The surface at stake here belongs to sporulation protein YabP from Oscillospiraceae, perhaps only one domain of it. The binder, a minibinder of 86 residues, covers an exposed strand, the strands beside it and some neighbouring loops. Part of this surface is greasy, part is lined with acidic side chains, and much of the strand's backbone is open to hydrogen bonding. What should a binder place against each part? Every structure and every verdict on binding below is computed; nothing has been measured.

Target sequence: MGTEHSAILENRERLQLSGVTAIDSFDDRAVVLYTNCGQLTILGRQLHMQQISVETGDVIVEGEVQAMRYSDRSRTAPDGLLGRLLR

Starting design: SRTLTIDVRKDPESNRWEFTVRLGDKEVVFVVDRDGNRFRIRAADARDEALFEAAQLLIAALLQSARQLGKELKPGDYRVELRVRQ

The predicted pose of the binder on its target:
């Protein structure tokens, strides 16, 4: 069974995530990761992953959070360009 | 608990790392590319879902830790003990 997912944002500065299954990519402007509820894109400034707990899938993202967006993409989804071509 | 081994290799002519992660007789290879300030982690084989998830998060943690110190993750062999529960 999959683990549930939660996201708790405090003061637009500290985002506590559970149910994280993978980190796709990251820099100080964007963190893209996968959860039990889909892909999560976090946009902001001075972002960093303060804590990554491998055993529990808990991740804390700190910085200035500007946007959060979920999508239904999975880790095995086609390349975005290729996926667009296969309409 | 179990011990993961991670062999980190860096192409000296590119911004590409290759991580080979082993647990017992299982192995997964990841490629990490750096484009400017951005890291992207891609797996070559994701057949062992449990090993993949633990290994992927660990690689992200290693890269983030080096970045916070203003350093590049050095090539070499790393050993990490994990408590793996069902």
């Amino acid at each position: 069974m999959g683990t549930e997912h939660s996201a708790i944002l405090e003061n637009r500065e500290r985002l506590q995530l559970s149910g994280v299954t993978a980190i796709d990519s990251f820099d100080d402007r964007a963190v893209v990761l996968y959860t039990n509820c889909g892909q999560l894109t976090i946009l902001g400034r001075q972002l960093h992953m303060q804590q990554i707990s491998v055993e529990t899938g808990d991740v804390i993202v700190e910085g200035e959070v500007q946007a959060m967006r979920y999508s239904d993409r999975s880790r095995t989804a086609p390349d975005g360009l290729l996926g667009r071509l296969l309409r | 608990s179990r011990t993961l081994t991670i062999d980190v290799r860096k192409d000296p002519e590119s911004n590409r790392w290759e991580f080979t992660v082993r647990l017992g007789d299982k192995e997964v290879v990841f490629v990490v590319d750096r484009d400017g300030n951005r890291f992207r982690i891609r797996a070559a084989d994701a057949r062992d879902e449990a090993l993949f998830e633990a290994a992927q998060l660990l690689i992200a943690a290693l890269l983030q830790s080096a970045r916070q110190l203003g350093k590049e993750l050095k090539p070499g062999d790393y050993r990490v003990e994990l408590r793996v529960r069902q």

In the starting model, the binder's strand 4 runs along the target strand. Binder Phe39 and Ile41 pair backbone to backbone with target Phe26 and Asp24, while Arg38 and Arg40 form salt bridges with target Asp27 and Asp24. The binder's helix 1 brings Leu57, Leu58, Ala60 and Ala61 to target Ile23, Ile52 and Val54. This design is the first template. Each candidate is compared with the current template and replaces it only if predicted to be better.

## Gln56 and an aromatic ring

Problem: On helix 1, Gln56 rests against target Ala22 and Ile23, and its side chain hydrogen-bonds to the backbone of Ile23. What happens with phenylalanine in place of Gln56?

Solution: The mutation is predicted to be severely damaging, and the template stays. The model no longer places the binder with confidence, so there are no new contacts to read. A likely reason is that phenylalanine cannot make the side-chain hydrogen bond that glutamine makes.

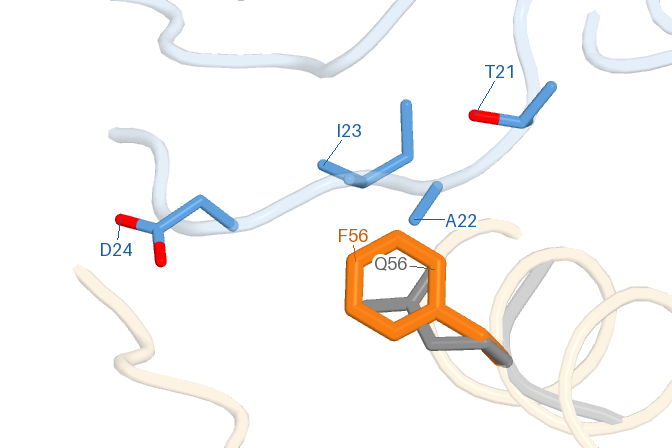
Phenylalanine in place of Gln56 (new side chain orange, old one gray), laid onto the earlier design's pose beside target Ala22 and Ile23 (blue). Dashes in these pictures mark polar contacts in a single prediction; the text counts only contacts that most of the models share.

## Ala60 and Arg83 together

Problem: Ala60, on helix 1, touches target Ile23. Arg83, in a loop, only grazes target Glu55. The candidate has tryptophan in place of Ala60 and glutamine in place of Arg83. Is there room for the large ring?

Solution: The pair is predicted to be severely damaging, so the template is unchanged. Neither new residue has a reliable position. Tryptophan's bulk is the likelier problem, but the two mutations are not separated here.

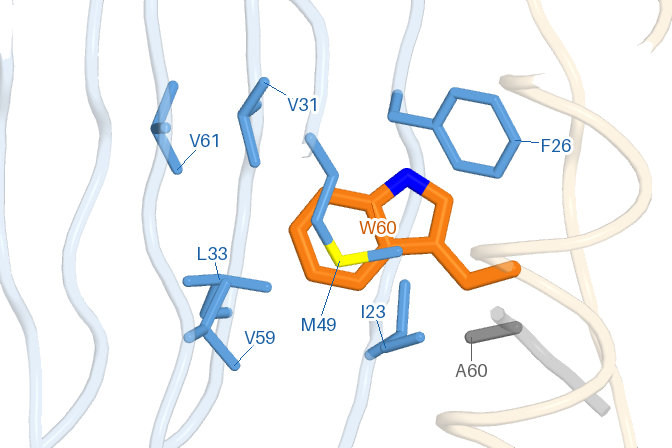
Tryptophan in place of Ala60, with target Ile23, Phe26 and Met49 among the residues drawn.

## Arg83 and a reversed charge

Problem: Take Arg83 alone, with its faint contact to target Glu55. Does it matter if glutamate in place of Arg83 turns a positive charge into a negative one?

Solution: The mutation is predicted to be tolerated, with no real gain, and the template stands. The backbone of Glu83 now hydrogen-bonds to target Glu55, while binder Arg38 loses its contact with target Ala30. Since the new bond comes from the backbone, the side chain's charge may count for little.

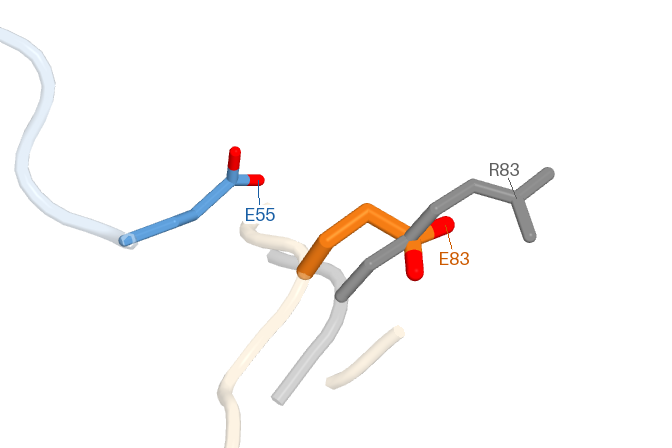
Glutamate in place of Arg83, near target Glu55.

## Leu57 and its isomer

Problem: Leu57 sits in the greasy centre of helix 1's contact, against target Ala22, Ile23, Ile52 and Val54. Isoleucine in place of Leu57 has the same atoms in a different arrangement. Is that close enough?

Solution: It is predicted to be severely damaging, and the template remains. The confident placement is lost. Because the two side chains are equally greasy, the inference is that shape matters here as well as hydrophobicity.

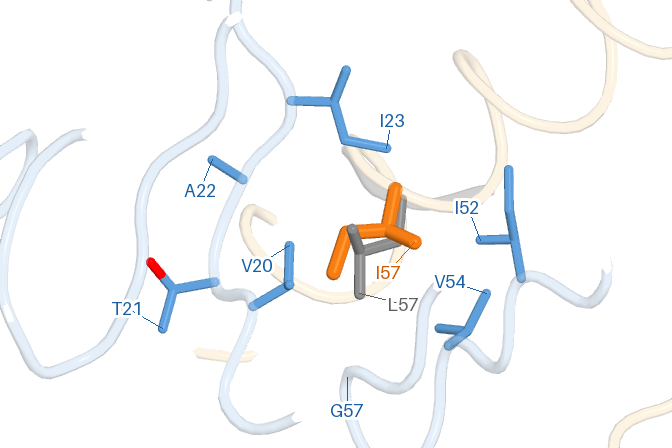
Isoleucine in place of Leu57, with target Ala22, Ile23, Ile52 and Val54 among the residues drawn.

## Arg38 and a simpler positive charge

Problem: Arg38, on strand 4, is the busiest residue in the interface. It has a salt bridge to target Asp27, hydrogen bonds to Ser25 and the backbone of Ala30, and contact with Phe26. Can lysine in place of Arg38 do the same work?

Solution: The candidate is predicted to be damaging, and the template is kept. The model gives no dependable position for Lys38. Lysine keeps the charge but has fewer hydrogen-bonding groups, so charge alone probably does not suffice.

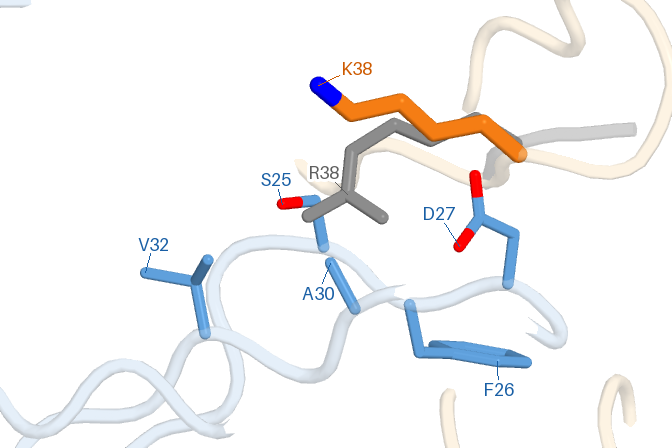
Lysine in place of Arg38, with target Ser25, Phe26, Asp27 and Ala30 among the residues drawn.

## Gln64 and a negative charge

Problem: Gln64, further along helix 1, lies against target Phe26 and Met49. What does glutamate in place of Gln64 change?

Solution: This mutation is predicted to be advantageous, and Glu64 is carried forward in a new template. Glu64 keeps the old contacts, reaches target His48 and hydrogen-bonds to the backbone of Met49. Binder Gln68 gains contacts with the same two residues, while Arg67 loses its contact with target Asp27. The added polar contacts plausibly account for the gain.

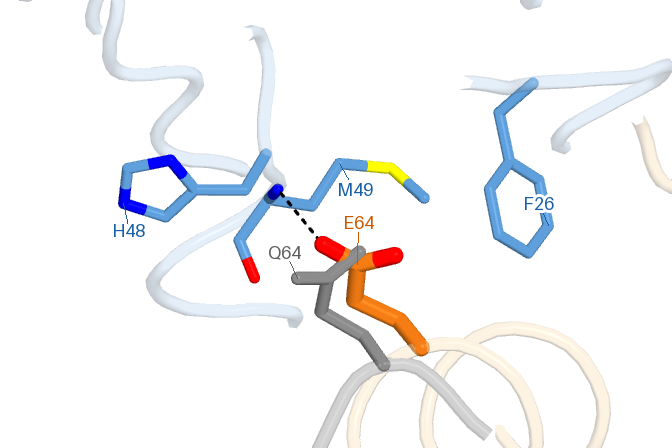
Glutamate in place of Gln64, with target Phe26, His48 and Met49.

## Arg83 and a retained charge

Problem: With Glu64 in place, return to the loop, where Arg83 still just brushes target Glu55. Would lysine in place of Arg83, also positive, behave differently?

Solution: It is predicted to be tolerated, neither helping nor hurting noticeably, so the template does not change. Lys83 makes no lasting contact with the target. The side chain here appears to contribute little.

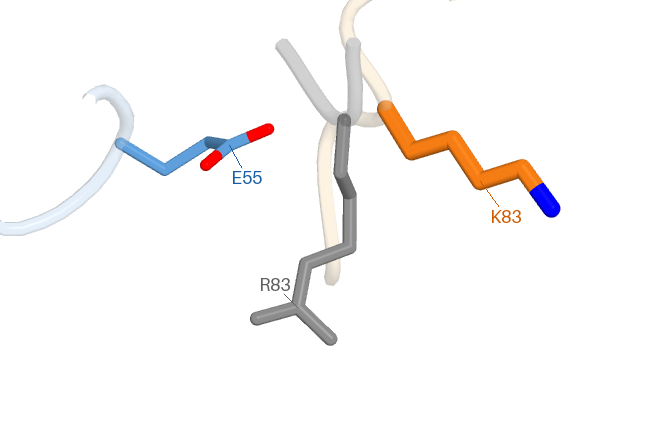
Lysine in place of Arg83, near target Glu55.

## Glu49 and Leu57 together

Problem: At the start of helix 1, Glu49 forms a salt bridge with target Arg75. Leu57 fills the greasy patch described earlier. The candidate has asparagine in place of Glu49 and glutamine in place of Leu57. What is given up?

Solution: The pair is predicted to be damaging, and the template holds. Asn49 loses the target altogether. Gln57 keeps Val54 and hydrogen-bonds to the backbone of target Val20, but leaves Ala22, Ile23 and Ile52. A lost charge pair and a lost greasy contact could each contribute, and this candidate cannot say how much.

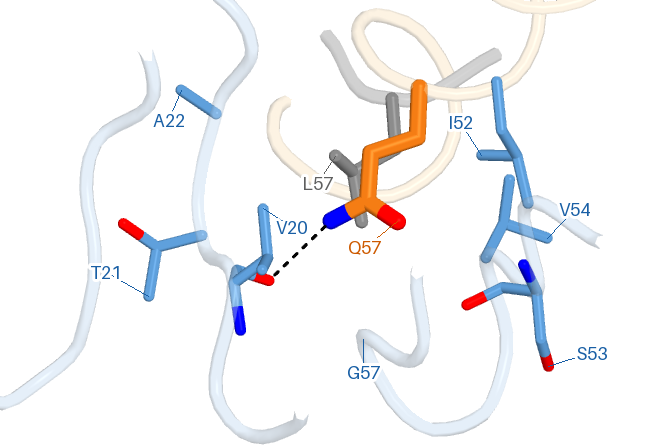
Glutamine in place of Leu57, with target Val20, Ala22, Ile52 and Val54 among the residues drawn.

## Glu64 and Leu82 together

Problem: Glu64 now touches target Phe26, His48 and Met49, and Leu82, on strand 5, touches target Val54. How do tyrosine in place of Glu64 and phenylalanine in place of Leu82 fare?

Solution: Together they are predicted to be severely damaging, so Glu64 and Leu82 remain in the template. Neither ring is placed reliably. Both mutations add bulk, which may crowd the interface, but the blame cannot be divided.

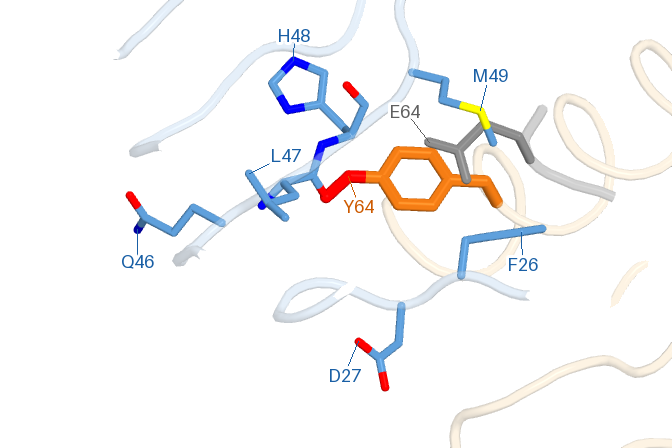
Tyrosine in place of Glu64, with target Phe26, His48 and Met49 among the residues drawn.

## Arg38 and a greasy side chain

Problem: Arg38 bonds to target Asp27, Ser25 and Ala30, but it also lies along Phe26. Could isoleucine in place of Arg38 live off the greasy contact alone?

Solution: The mutation is predicted to be severely damaging, and the template is retained. No trustworthy arrangement emerges. Isoleucine has neither charge nor polar groups to offer Asp27, which is the probable reason.

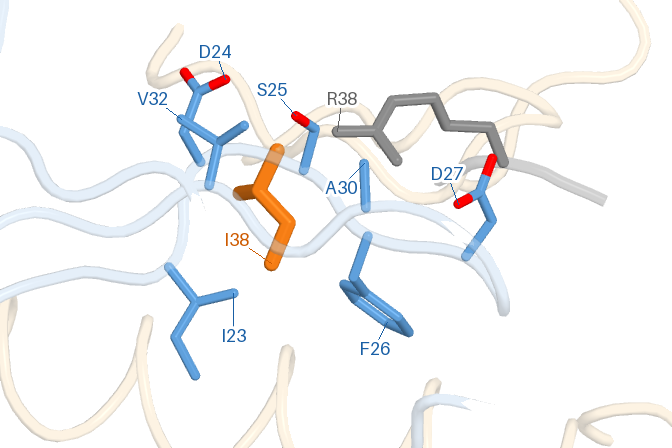
Isoleucine in place of Arg38, laid onto the earlier design's pose, with target Ser25, Phe26, Asp27 and Ala30 among the residues drawn.

## Ala60 and a benzene ring

Problem: Ala60 touches only target Ile23, with Phe26 and Met49 not far away. Does phenylalanine in place of Ala60 profit from them?

Solution: It is predicted to be damaging, and the template stays as it is. Yet Phe60 does reach Ile23, Phe26, Met49 and Ile52. Elsewhere binder Ile41 and Ala43 pick up contacts with target Ile23 and Pro78, while Leu57 leaves Ala22 and Glu64 leaves Phe26. The ring's size probably disturbs its neighbours, at a cost greater than its own contacts repay.

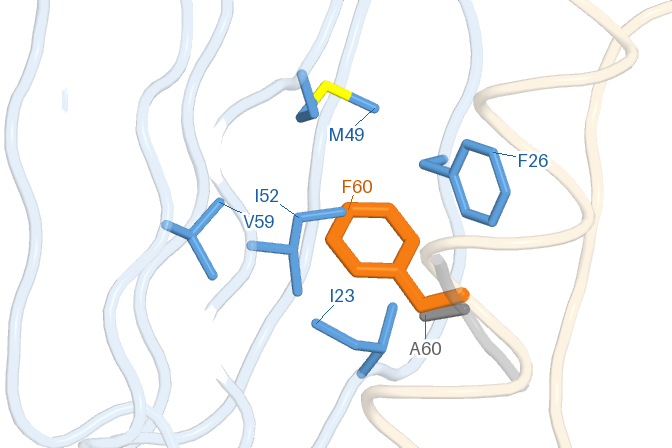
Phenylalanine in place of Ala60, with target Ile23, Phe26, Met49 and Ile52 among the residues drawn.

## Ala60 and a ring with a hydroxyl

Problem: Now add a polar group to the ring. Is tyrosine in place of Ala60, beside target Ile23, any different?

Solution: This candidate is predicted to be severely damaging, and Ala60 stays in the template. The binder's placement becomes uncertain. Bulk is again the simplest explanation, and the hydroxyl offers no visible rescue.

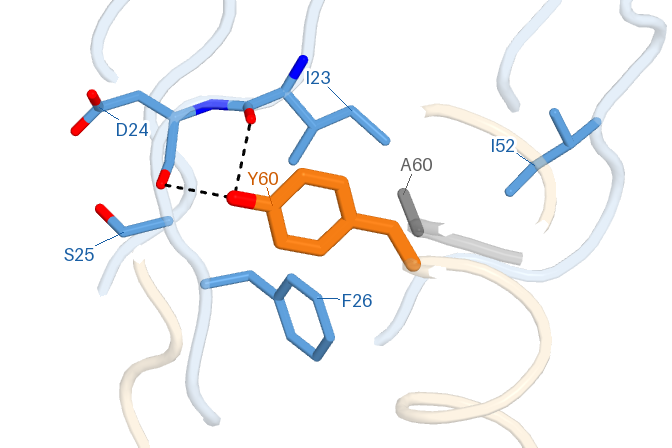
Tyrosine in place of Ala60, with target Ile23, Phe26 and Ile52 among the residues drawn.

## Glu53 without its charge

Problem: Glu53, on helix 1, touches target Thr21 in the current template. In the starting model it also paired with target Arg75. What follows from glutamine in place of Glu53?

Solution: The mutation is predicted to be advantageous, and Gln53 joins Glu64 in the new template. Gln53 touches Thr21 just as Glu53 did, so the contacts do not explain the gain.

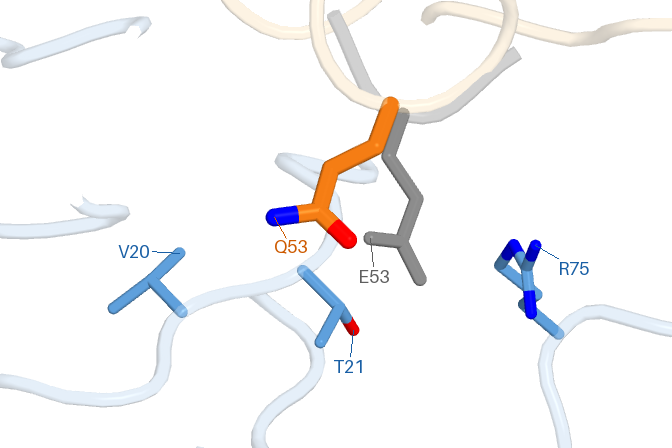
Glutamine in place of Glu53, with target Val20, Thr21 and Arg75.

## Ile41 and its isomer

Problem: Ile41, on strand 4, pairs through its backbone with target Asp24. Should leucine in place of Ile41 matter if the backbone does the bonding?

Solution: It is predicted to be severely damaging, so the template is untouched. Leu41 keeps the backbone pairing and even adds contact with target Phe26. The listed contacts therefore do not account for the loss.

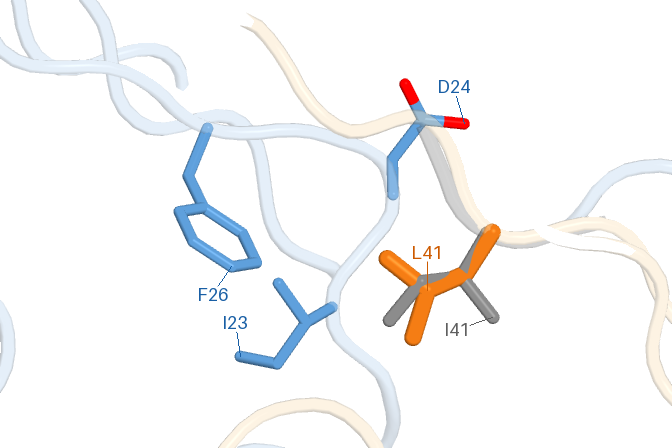
Leucine in place of Ile41, with target Ile23, Asp24 and Phe26.

## Arg42 and a greasy side chain

Problem: Arg42, next along strand 4, has no steady contact with the target. Is it free to change to isoleucine in place of Arg42?

Solution: The prediction is damaging, and the template keeps Arg42. Ile42 does not touch the target either, while the backbone of binder Arg83 gains a hydrogen bond to target Glu55. Nothing in these contacts explains the result.

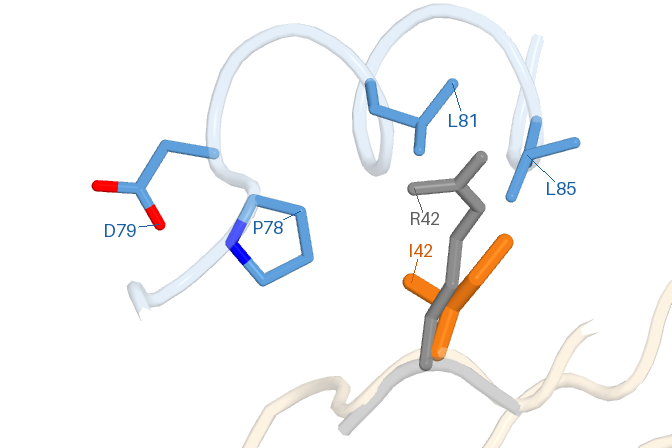
Isoleucine in place of Arg42, with target Pro78, Asp79, Leu81 and Leu85.

## Arg38 and Ala43 together

Problem: Arg38 holds target Asp27, Ser25 and Ala30; Ala43, on the same strand, has no steady contact. The candidate has histidine in place of Arg38 and lysine in place of Ala43. Can a new charge offset a smaller side chain?

Solution: The pair is predicted to be damaging, and the template persists. His38 still hydrogen-bonds to Asp27 but loses Ser25, Phe26 and Ala30. Lys43 forms a salt bridge with target Asp79. The contacts lost at position 38 probably outweigh that addition, though the mutations are not tested apart.

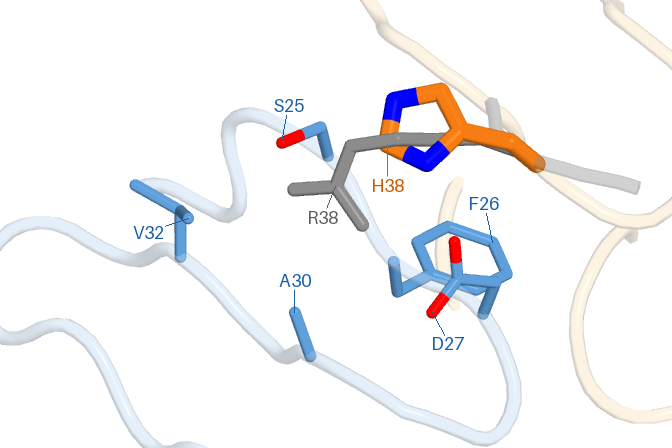
Histidine in place of Arg38, with target Ser25, Phe26, Asp27 and Ala30 among the residues drawn.

## Ala43 and Ala44 together

Problem: Ala43 has no steady partner, and Ala44, in the following loop, barely meets target Leu86 and Arg87. What do aspartate in place of Ala43 and tryptophan in place of Ala44 bring?

Solution: The pair is predicted to be tolerated, with no clear change, and is not carried forward. Neither new residue holds the target. Binder Leu82 and the backbone of Arg83 gain contacts with target Glu55, but without a visible benefit. This edge of the binder may simply lie too far out to matter much.

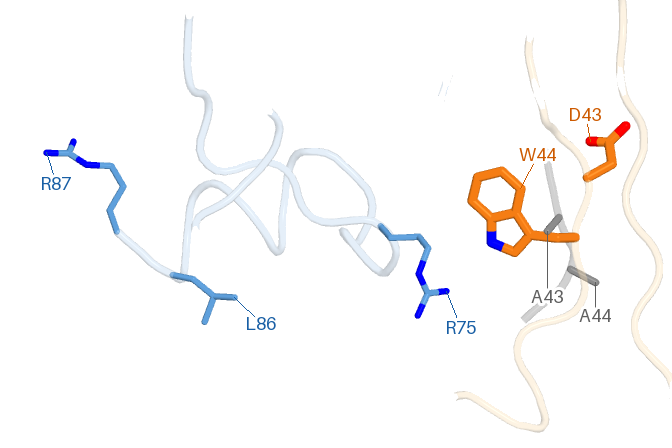
Aspartate in place of Ala43 and tryptophan in place of Ala44, with target Arg75, Leu86 and Arg87.

## Gln56 and Val84 together

Problem: Gln56 touches target Ala22 and Ile23 and bonds to the backbone of Ile23, while Val84, in a loop, has no steady contact. The candidate has asparagine in place of Gln56 and leucine in place of Val84. Can a shorter amide keep the bond?

Solution: The pair is predicted to be advantageous, and both mutations enter the template. Asn56 retains all of Gln56's contacts, and Leu84 still makes none. Binder Leu82 gains target Val54 and Glu55, while Leu57 loses Ala22. The stronger Leu82 contact may help, but the gain belongs to the pair.

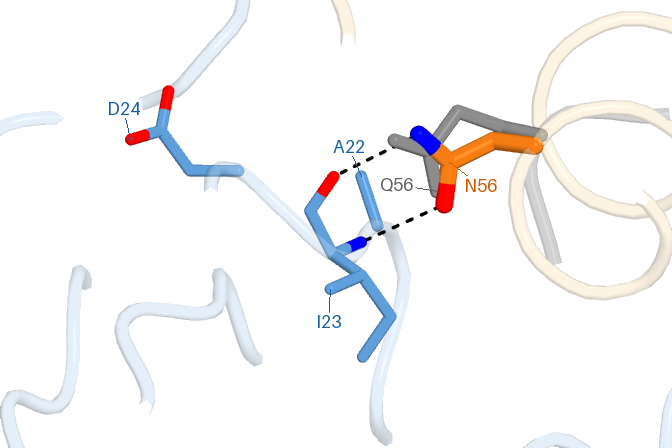
Asparagine in place of Gln56, with target Ala22, Ile23 and Asp24.

## What this target wants

The last template is the overall best, predicted to be far better than the starting design. It carries Gln53, Asn56, Glu64 and Leu84.

Final design: SRTLTIDVRKDPESNRWEFTVRLGDKEVVFVVDRDGNRFRIRAADARDEALFQAANLLIAALLESARQLGKELKPGDYRVELRLRQ

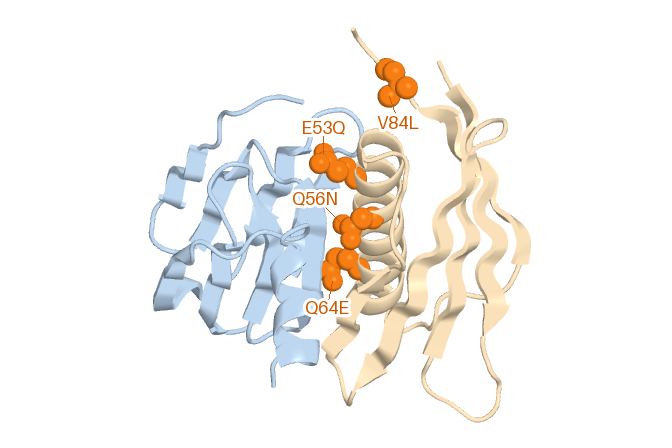
The whole final complex, with the target pale blue, the binder pale orange and the side chains that differ from the start shown as orange spheres.

Along the target strand, the predictions favor arginine at binder position 38, where its charge and hydrogen bonds meet Asp27, Ser25 and Ala30; lysine and isoleucine both fare worse, as does histidine in a pair. They favor isoleucine over leucine at 41 and arginine over isoleucine at 42, for reasons the contacts leave open.

On the helix, position 57 wants leucine against Ile23, Ile52 and Val54. Position 60 wants something small: each aromatic ring tried there does badly, though tryptophan came with a second mutation. Position 56 suits a polar amide that bonds to the backbone of Ile23, with asparagine's advantage over glutamine unproven. Glutamate at 64 serves His48 and Met49, and glutamine is preferred to glutamate at 53.

Position 83 is forgiving, accepting glutamate or lysine. Arg40, Phe52 and Leu58 also touch the target, but no candidate tests them. Above all, the predictions favor avoiding bulk at 60 and the loss of arginine at 38, and they warn that extra contacts alone do not make a better binder.